# Mutational analysis of a minibinder against a ROK family protein

The site on the ROK family protein from Carnobacterium iners posed a mixed chemical problem: a strand edge with backbone groups available for hydrogen bonding lay beside a largely hydrophobic helical surface, bordered by polar residues. All structures, and every gain, loss or lack of effect described here, were estimated by computation and not measured.

Target sequence: MTTKEVFEQYFKGVEGYQAIIEEIADNLAQGIYAVGSLVDPHKIVFGGSVIVHNPFLLTSIKEKLNHYLIEEQETLLERLFISQLAQDNGILGAGLSVFK

Starting binder sequence: SNEIYFNFEAFADYARAWKELKAIIEEELGDSEEARERAPVLFLAFIEAYSEREEAGEEIDDEVFDEIMDEVLAESQ

This is the structural model for those sequences.
């Protein structure tokens, strides 16, 4: 099921899709935690129209991420942003290079 | 720069990819330091490959998703 299909059902009010979105957010937060622990990025930027128009999704991701972070990692929560350029249709990827 | 960008139009596919990569790596390496380092590397590679397909104008259905996964896993060998 695609992101588009999930959010289409959610906005139609189809029962159970809020829980589906929360499960997806939890899985993604686990991946973000793992990436953040490995590369310690200066910032993580979220783009695309879905998150730009539904910023509560970032709040949800932060809440789930907080379950995995230890005290020394908590500043990661301050380094998550929604892109001001995210109005494009997701043509941009997440593949920024990591430098030491 | 060490910045990471997530395309949230791919939100569900990114979450699925992480779940699958984590499961594959845990089966192969267990809950080890090597597993904890390798899984996120593969996840970033998936995101990059996925984004390249999108930039090329491909629609990412289940078959293309599986192709990207296979490519990422094969390159990590």
């Amino acid at each position: 099921m695609t992101t588009k299909e999930v959010f289409e059902q959610y906005f139609k009010g189809v029962e159970g899709y809020q829980a589906i979105i929360e499960e997806i957010a939890d899985n993604l937060a686990q991946g973000i935690y793992a990436v953040g622990s490995l590369v310690d990025p200066h910032k993580i930027v979220f783009g695309g129209s879905v998150i730009v128009h539904n910023p509560f999704l970032l709040t949800s991701i932060k809440e789930k991420l907080n379950h995995y972070l230890i005290e020394e990692q908590e500043t990661l929560l301050e380094r998550l942003f929604i892109s001001q350029l995210a109005q494009d249709n997701g043509i941009l990827g997440a593949g920024l290079s990591v430098f030491k | 720069s060490n910045e990471i960008y997530f395309n949230f139009e791919a939100f569900a596919d990114y979450a699925r990819a992480w779940k699958e990569l984590k499961a594959i790596i845990e089966e192969e390496l267990g809950d080890s330091e090597e597993a904890r380092e390798r899984a996120p590397v593969l996840f970033l590679a998936f995101i990059e490959a996925y984004s390249e397909r999108e930039e090329a104008g491909e629609e990412i259905d289940d078959e293309v998703f599986d192709e990207i996964m296979d490519e990422v896993l094969a390159e990590s060998q």

Target residues are labelled as such throughout; all others belong to the 77-residue binder. In the starting model, the binder's first strand paired with target K43, V45 and G47, the following loop reached target S49 and V50, and two binder helices lay against the helix containing target I24 to L38. Each variant was made from, and compared with, the baseline, meaning the best design up to that point.

1. Y5Q ranked about level with the starting design and was not kept. On the first strand, tyrosine had rested against target V45, G47 and A94. Glutamine retained the first of these and hydrogen-bonded to the backbone of target D88, which may have offset the lost ring contacts.

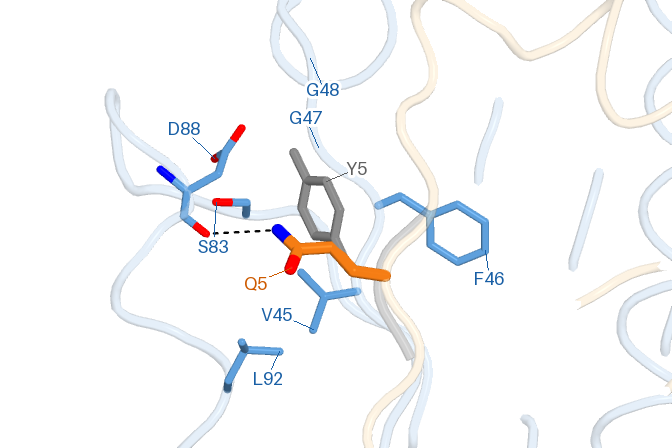
Y5Q near target V45, G47 and D88, with the old side chain in gray, the new one in orange and target residues in blue. Here and below, any dashes link polar atoms that lie close in one sampled model; a bond that most other predictions lack is treated as absent in the text.

2. F6W with E9F made no appreciable difference to the score, and the baseline stood. On the strand, tryptophan kept target F46 and reached target A94, but lost target I32, I44 and the backbone bond to target V45. In the loop, F9 gave up hydrogen bonds to target T3, S49 and V50. The contacts did not explain why these losses were tolerated.

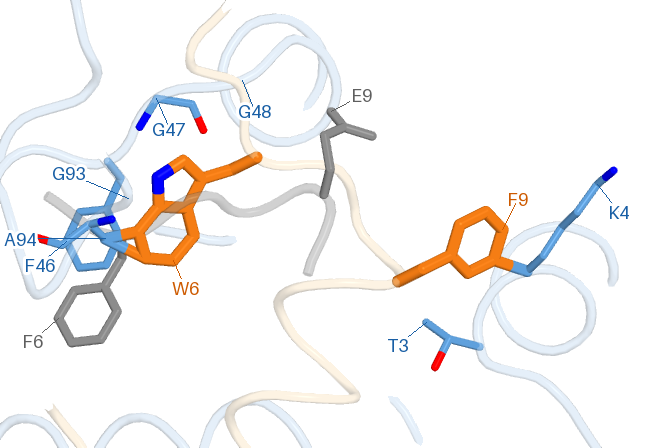
F6W and E9F near target T3, F46 and A94, with the old binder laid onto the new pose.

3. E3H was an equivalent predicted binder and was not adopted. Histidine preserved this strand position's contact with target K43 and added target H42, suggesting that a negative charge was not essential here.

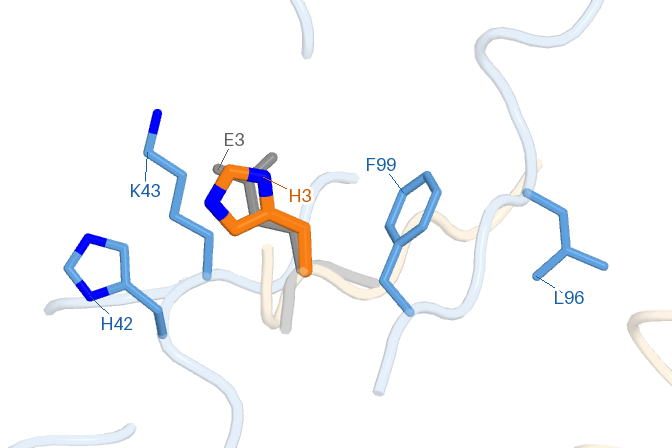
E3H beside target H42 and K43.

4. I4L with D13E was superior by the score and became the baseline. Leucine kept the strand pairing and the contact with target P41 while adding target V39. In the first helix, the longer glutamate hydrogen-bonded to target T3, which aspartate had only grazed. Either mutation could have helped, as could the accompanying shift in pose.

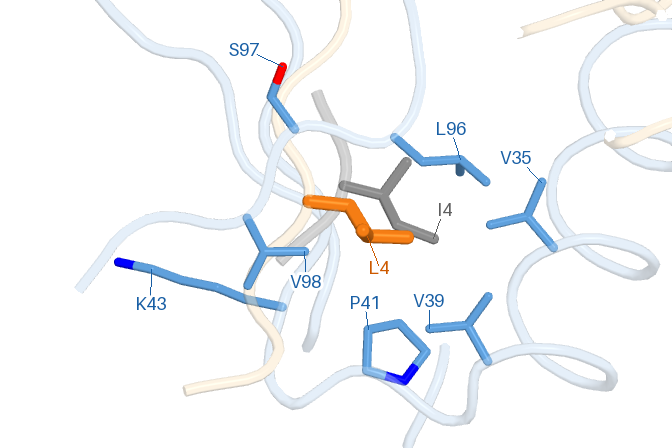
I4L among target V35, V39, P41 and K43.

5. N7Q with W18S ranked far worse and was discarded. Q7, on the strand, gained a hydrogen bond to target D88. In the first helix, however, serine lost the tryptophan's contacts with target Q30 and A34, and K22 no longer bonded to target Q30. Removal of the broad indole surface was the likelier cause, although it was not tested alone.

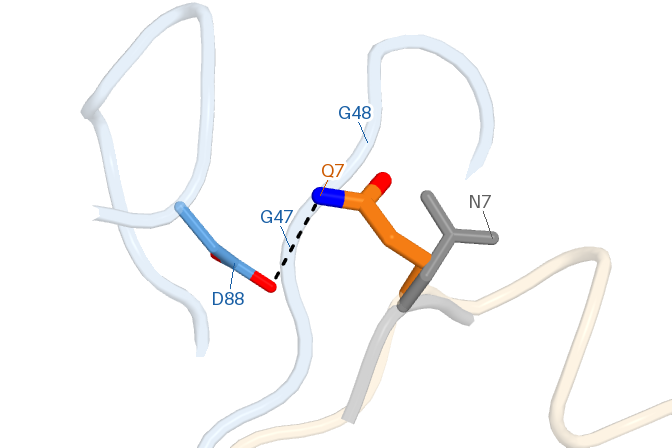
N7Q near target G47, G48 and D88.

6. N2G with E9L left the ranking essentially unchanged, and neither was retained. Glycine maintained the strand's backbone bond to target H42, an interaction that needs no side chain. As the pose shifted, position 9 exchanged its hydrogen bond to target V50 for one from its own backbone to target T3, possibly an even trade.

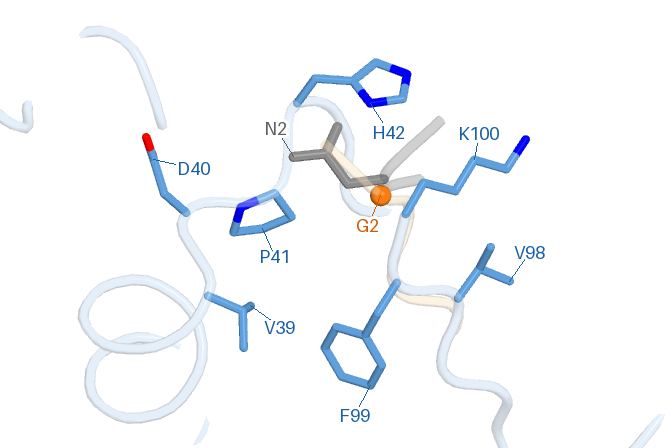
N2G near target D40, P41 and H42.

7. E9Q with F43E was a far poorer predicted binder and was rejected. E9 had bonded to the backbone of target V50, and F43, in the second helix, had covered target G31, A34 and V35. The variant could not be placed reliably, so its contacts were unknown. Burying a carboxylate against that nonpolar patch would plausibly be costly.

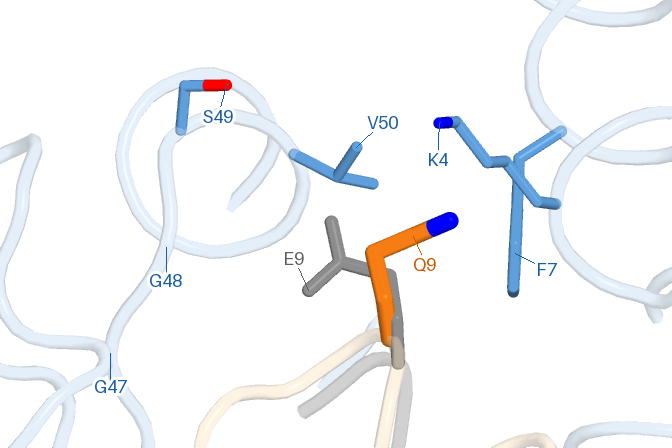
E9Q near target G48, S49 and V50.

8. F11M ranked better and was carried forward. In the first helix, phenylalanine had contacted target L28, G31, I32, V35 and F46. In a shifted pose, methionine lay among target F7, I24, L28 and L57, with its backbone bonded to target T3. Along the strand, L4, Y5 and F6 gained target I44, G47 and I32, respectively. A flexible hydrophobic side chain may have let helix and strand seat well together.

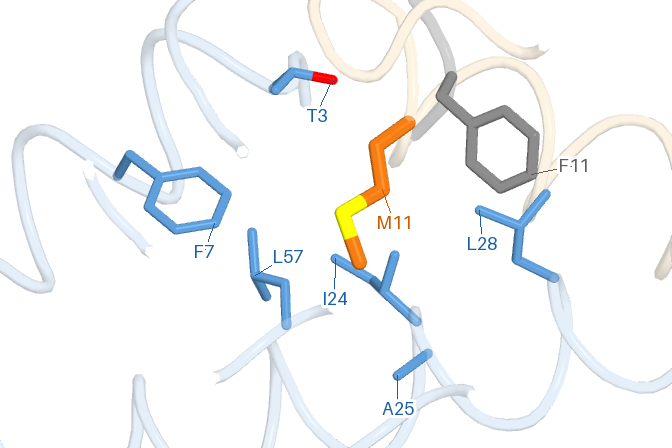
F11M among target F7, I24, L28 and L57, with the old binder laid onto the new pose.

9. F43H was far inferior by the score and was dropped. Phenylalanine had lain over target G31 and V35, whereas the histidine variant had no dependable binding orientation. Glycine leaves a flat space on a helix, and the smaller, more polar imidazole probably suited it less than a phenyl ring. This single mutation also suggested that losing F43 could account for variant 7.

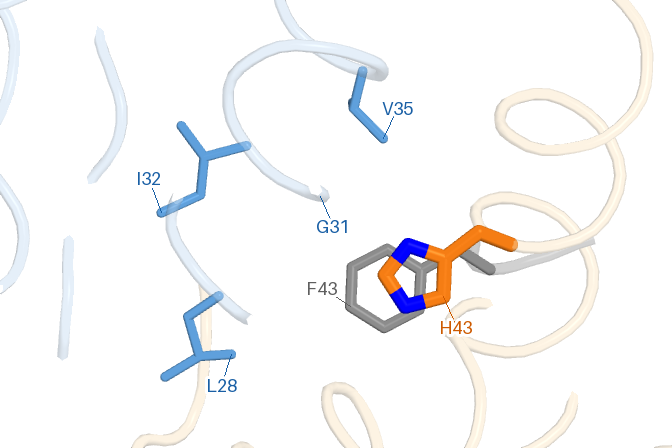
F43H near target L28, G31, I32 and V35.

10. A12N was a poorer predicted binder, so alanine stayed in the first helix. Asparagine preserved the contacts with target T3 and I24 and added a hydrogen bond to the backbone of target M1, while N2 lost its bond to target V39. The new bond may not have repaid the cost of stripping water from an amide.

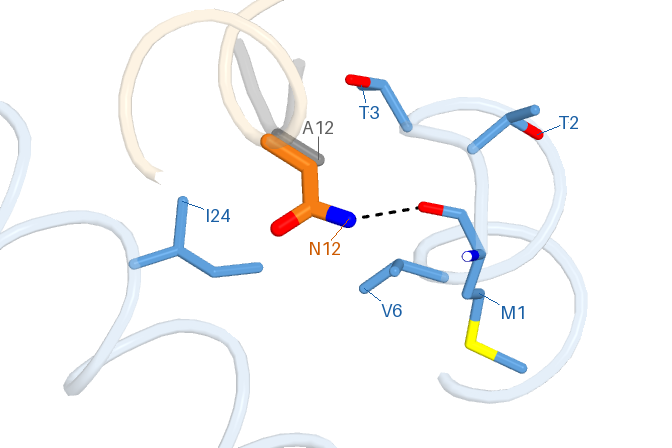
A12N near target M1, T3 and I24.

11. L4Y with E54W ranked alongside the baseline and did not replace it. Tyrosine held the strand pairing and traded target V35 for target V39 and F99. Position 54, in the second helix, went from no stable contact to a marginal one with target N89. Elsewhere, F8 lost target L57 and F43 lost target V35, perhaps cancelling any gain.

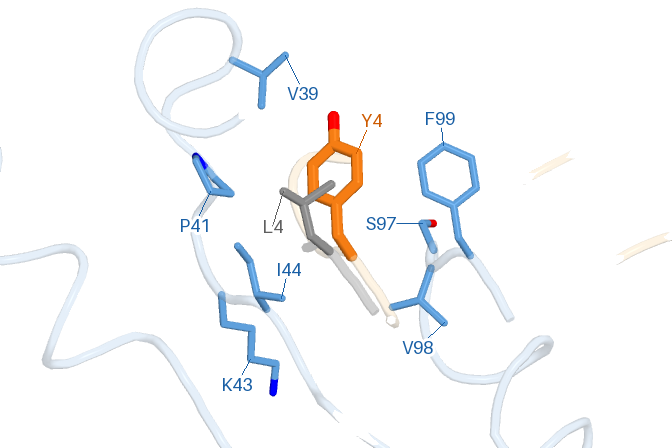
L4Y among target V39, P41, I44 and F99.

12. K19R with E54K was neutral by the score and was not kept. In the first helix, arginine lost the lysine's salt bridge to target E23 and only brushed target N27, while position 54 made no lasting contact in either form. The salt bridge therefore appeared to contribute little, as is common for ion pairs exposed to water.

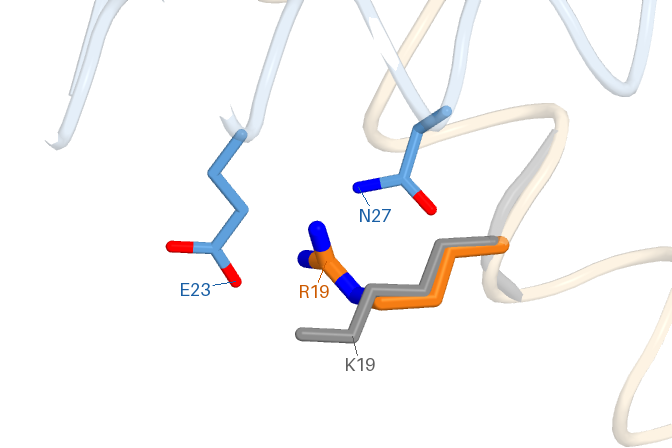
K19R beside target E23 and N27.

13. The reversion L4I gave a comparable predicted binder, and leucine remained. Isoleucine lost target V35 but retained target P41, I44 and the backbone pairing. The near equivalence of the isomers hinted that D13E had mattered more in variant 4, although the baseline had since changed.

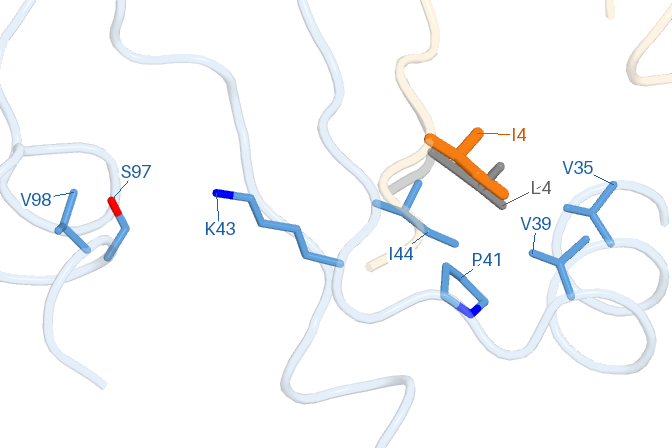
L4I among target V35, P41 and I44.

14. E13D with L44Q ranked far below the baseline and was set aside. The shorter aspartate lost the contact with target T2 and the hydrogen bonds to target T3. In the second helix, glutamine only skimmed target V35, against which leucine had packed. A polar anchor and a hydrophobic contact were weakened together, so their effects could not be separated.

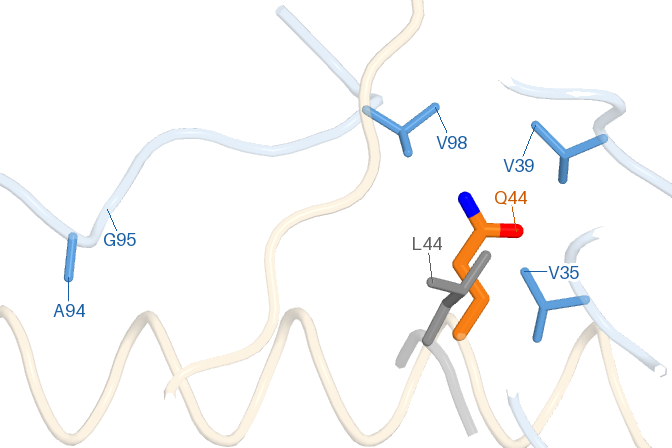
L44Q near target V35, V39 and V98.

15. K19A with L44P produced a much poorer predicted binder and was discarded. Alanine removed the salt bridge to target E23, and proline scarcely reached target V35 and L38. F6 also lost target I32, and F8 lost target F46. Because variant 12 had tolerated loss of the salt bridge, proline was the likelier cause: it offers less nonpolar reach than leucine and tends to distort helices.

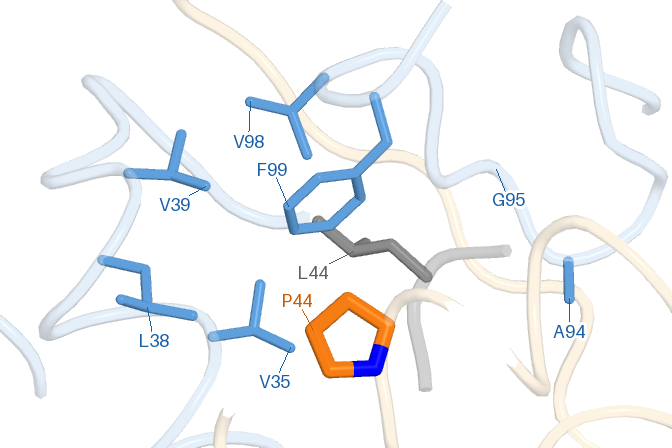
L44P near target V35, L38 and V39.

16. E9D with P40G was a better predicted binder, and both mutations entered the baseline. Aspartate preserved the loop's hydrogen bonds to target T3, S49 and V50 with a shorter side chain that has less mobility to lose. In the second helix, glycine largely gave up the proline's contacts with target A34, V35 and L38, but R36 gained target Y33 and A34, and W18 bonded to target Q30. Removing proline may have let the helix settle, though neither mutation was isolated.

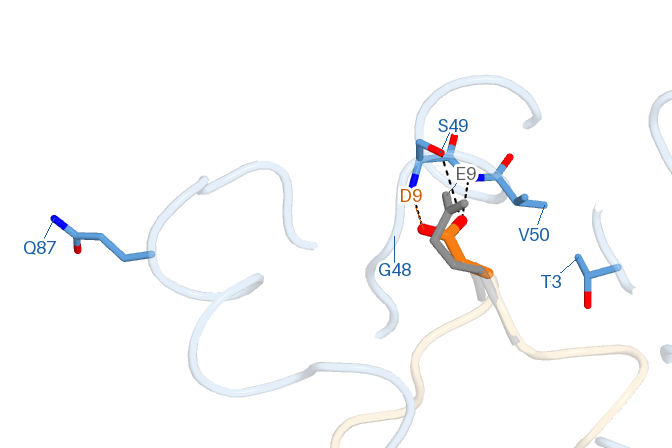
E9D near target T3, G48, S49 and V50.

17. E13I with G40F was greatly inferior by the score and was rejected. No trustworthy complex emerged, so only the old contacts offered clues. Isoleucine could not reproduce the glutamate's hydrogen bonds to target T3, and phenylalanine may have crowded target A34, V35 and L38 where glycine had left room.

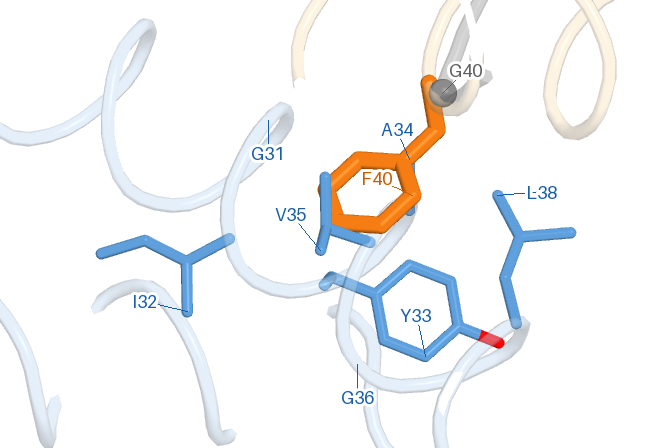
G40F near target A34, V35 and L38, with the variant laid onto the earlier design's pose.

18. E3D ranked about the same as the baseline and was not adopted. Aspartate kept the strand's contact and salt bridge with target K43, suggesting that either acid could reach the lysine. K22 lost its hydrogen bond to target Q30 at no evident cost.

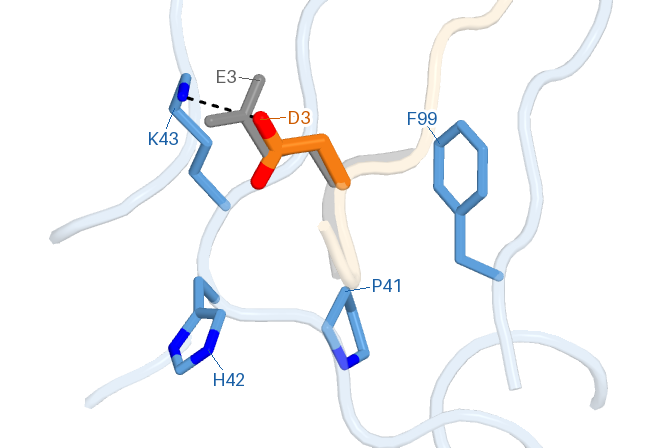
E3D beside target H42 and K43.

The best design overall was variant 16, which carried I4L, E9D, F11M, D13E and P40G. It ranked far better than the starting design, and its interface was predicted with confidence.

Final binder sequence: SNELYFNFDAMAEYARAWKELKAIIEEELGDSEEARERAGVLFLAFIEAYSEREEAGEEIDDEVFDEIMDEVLAESQ

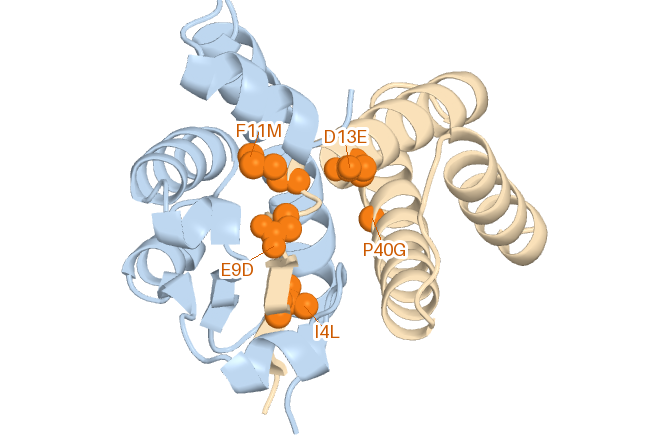
The final complex, with the target in pale blue, the binder in pale orange and side chains that differ from the start as orange spheres.

Taken together, the predictions favored a strand paired with the target's edge and flanked by hydrophobic packing. That strand accepted varied side chains at positions 2, 3 and 5, leucine, isoleucine or tyrosine at 4, and either aromatic tried at 6. F8 sat among target L28, F46, I51, L57 and I61, but was never varied. The clearest preferences, each from a single mutation, were for flexible methionine over phenylalanine at 11, small alanine over asparagine at 12, and nonpolar phenylalanine over histidine at 43.

Less directly, paired mutations supported a large aromatic at 18, leucine at 44 against target V35, a glutamate at 13 long enough to reach target T3, and a small residue at 40. Aspartate at 9 suited target S49 and V50, although nonpolar replacements were also tolerated. The predictions argued against polar or charged residues at 43 and 44, proline at 44, bulk at 40 and truncation of W18, all of which faced the helix carrying target G31, A34 and V35.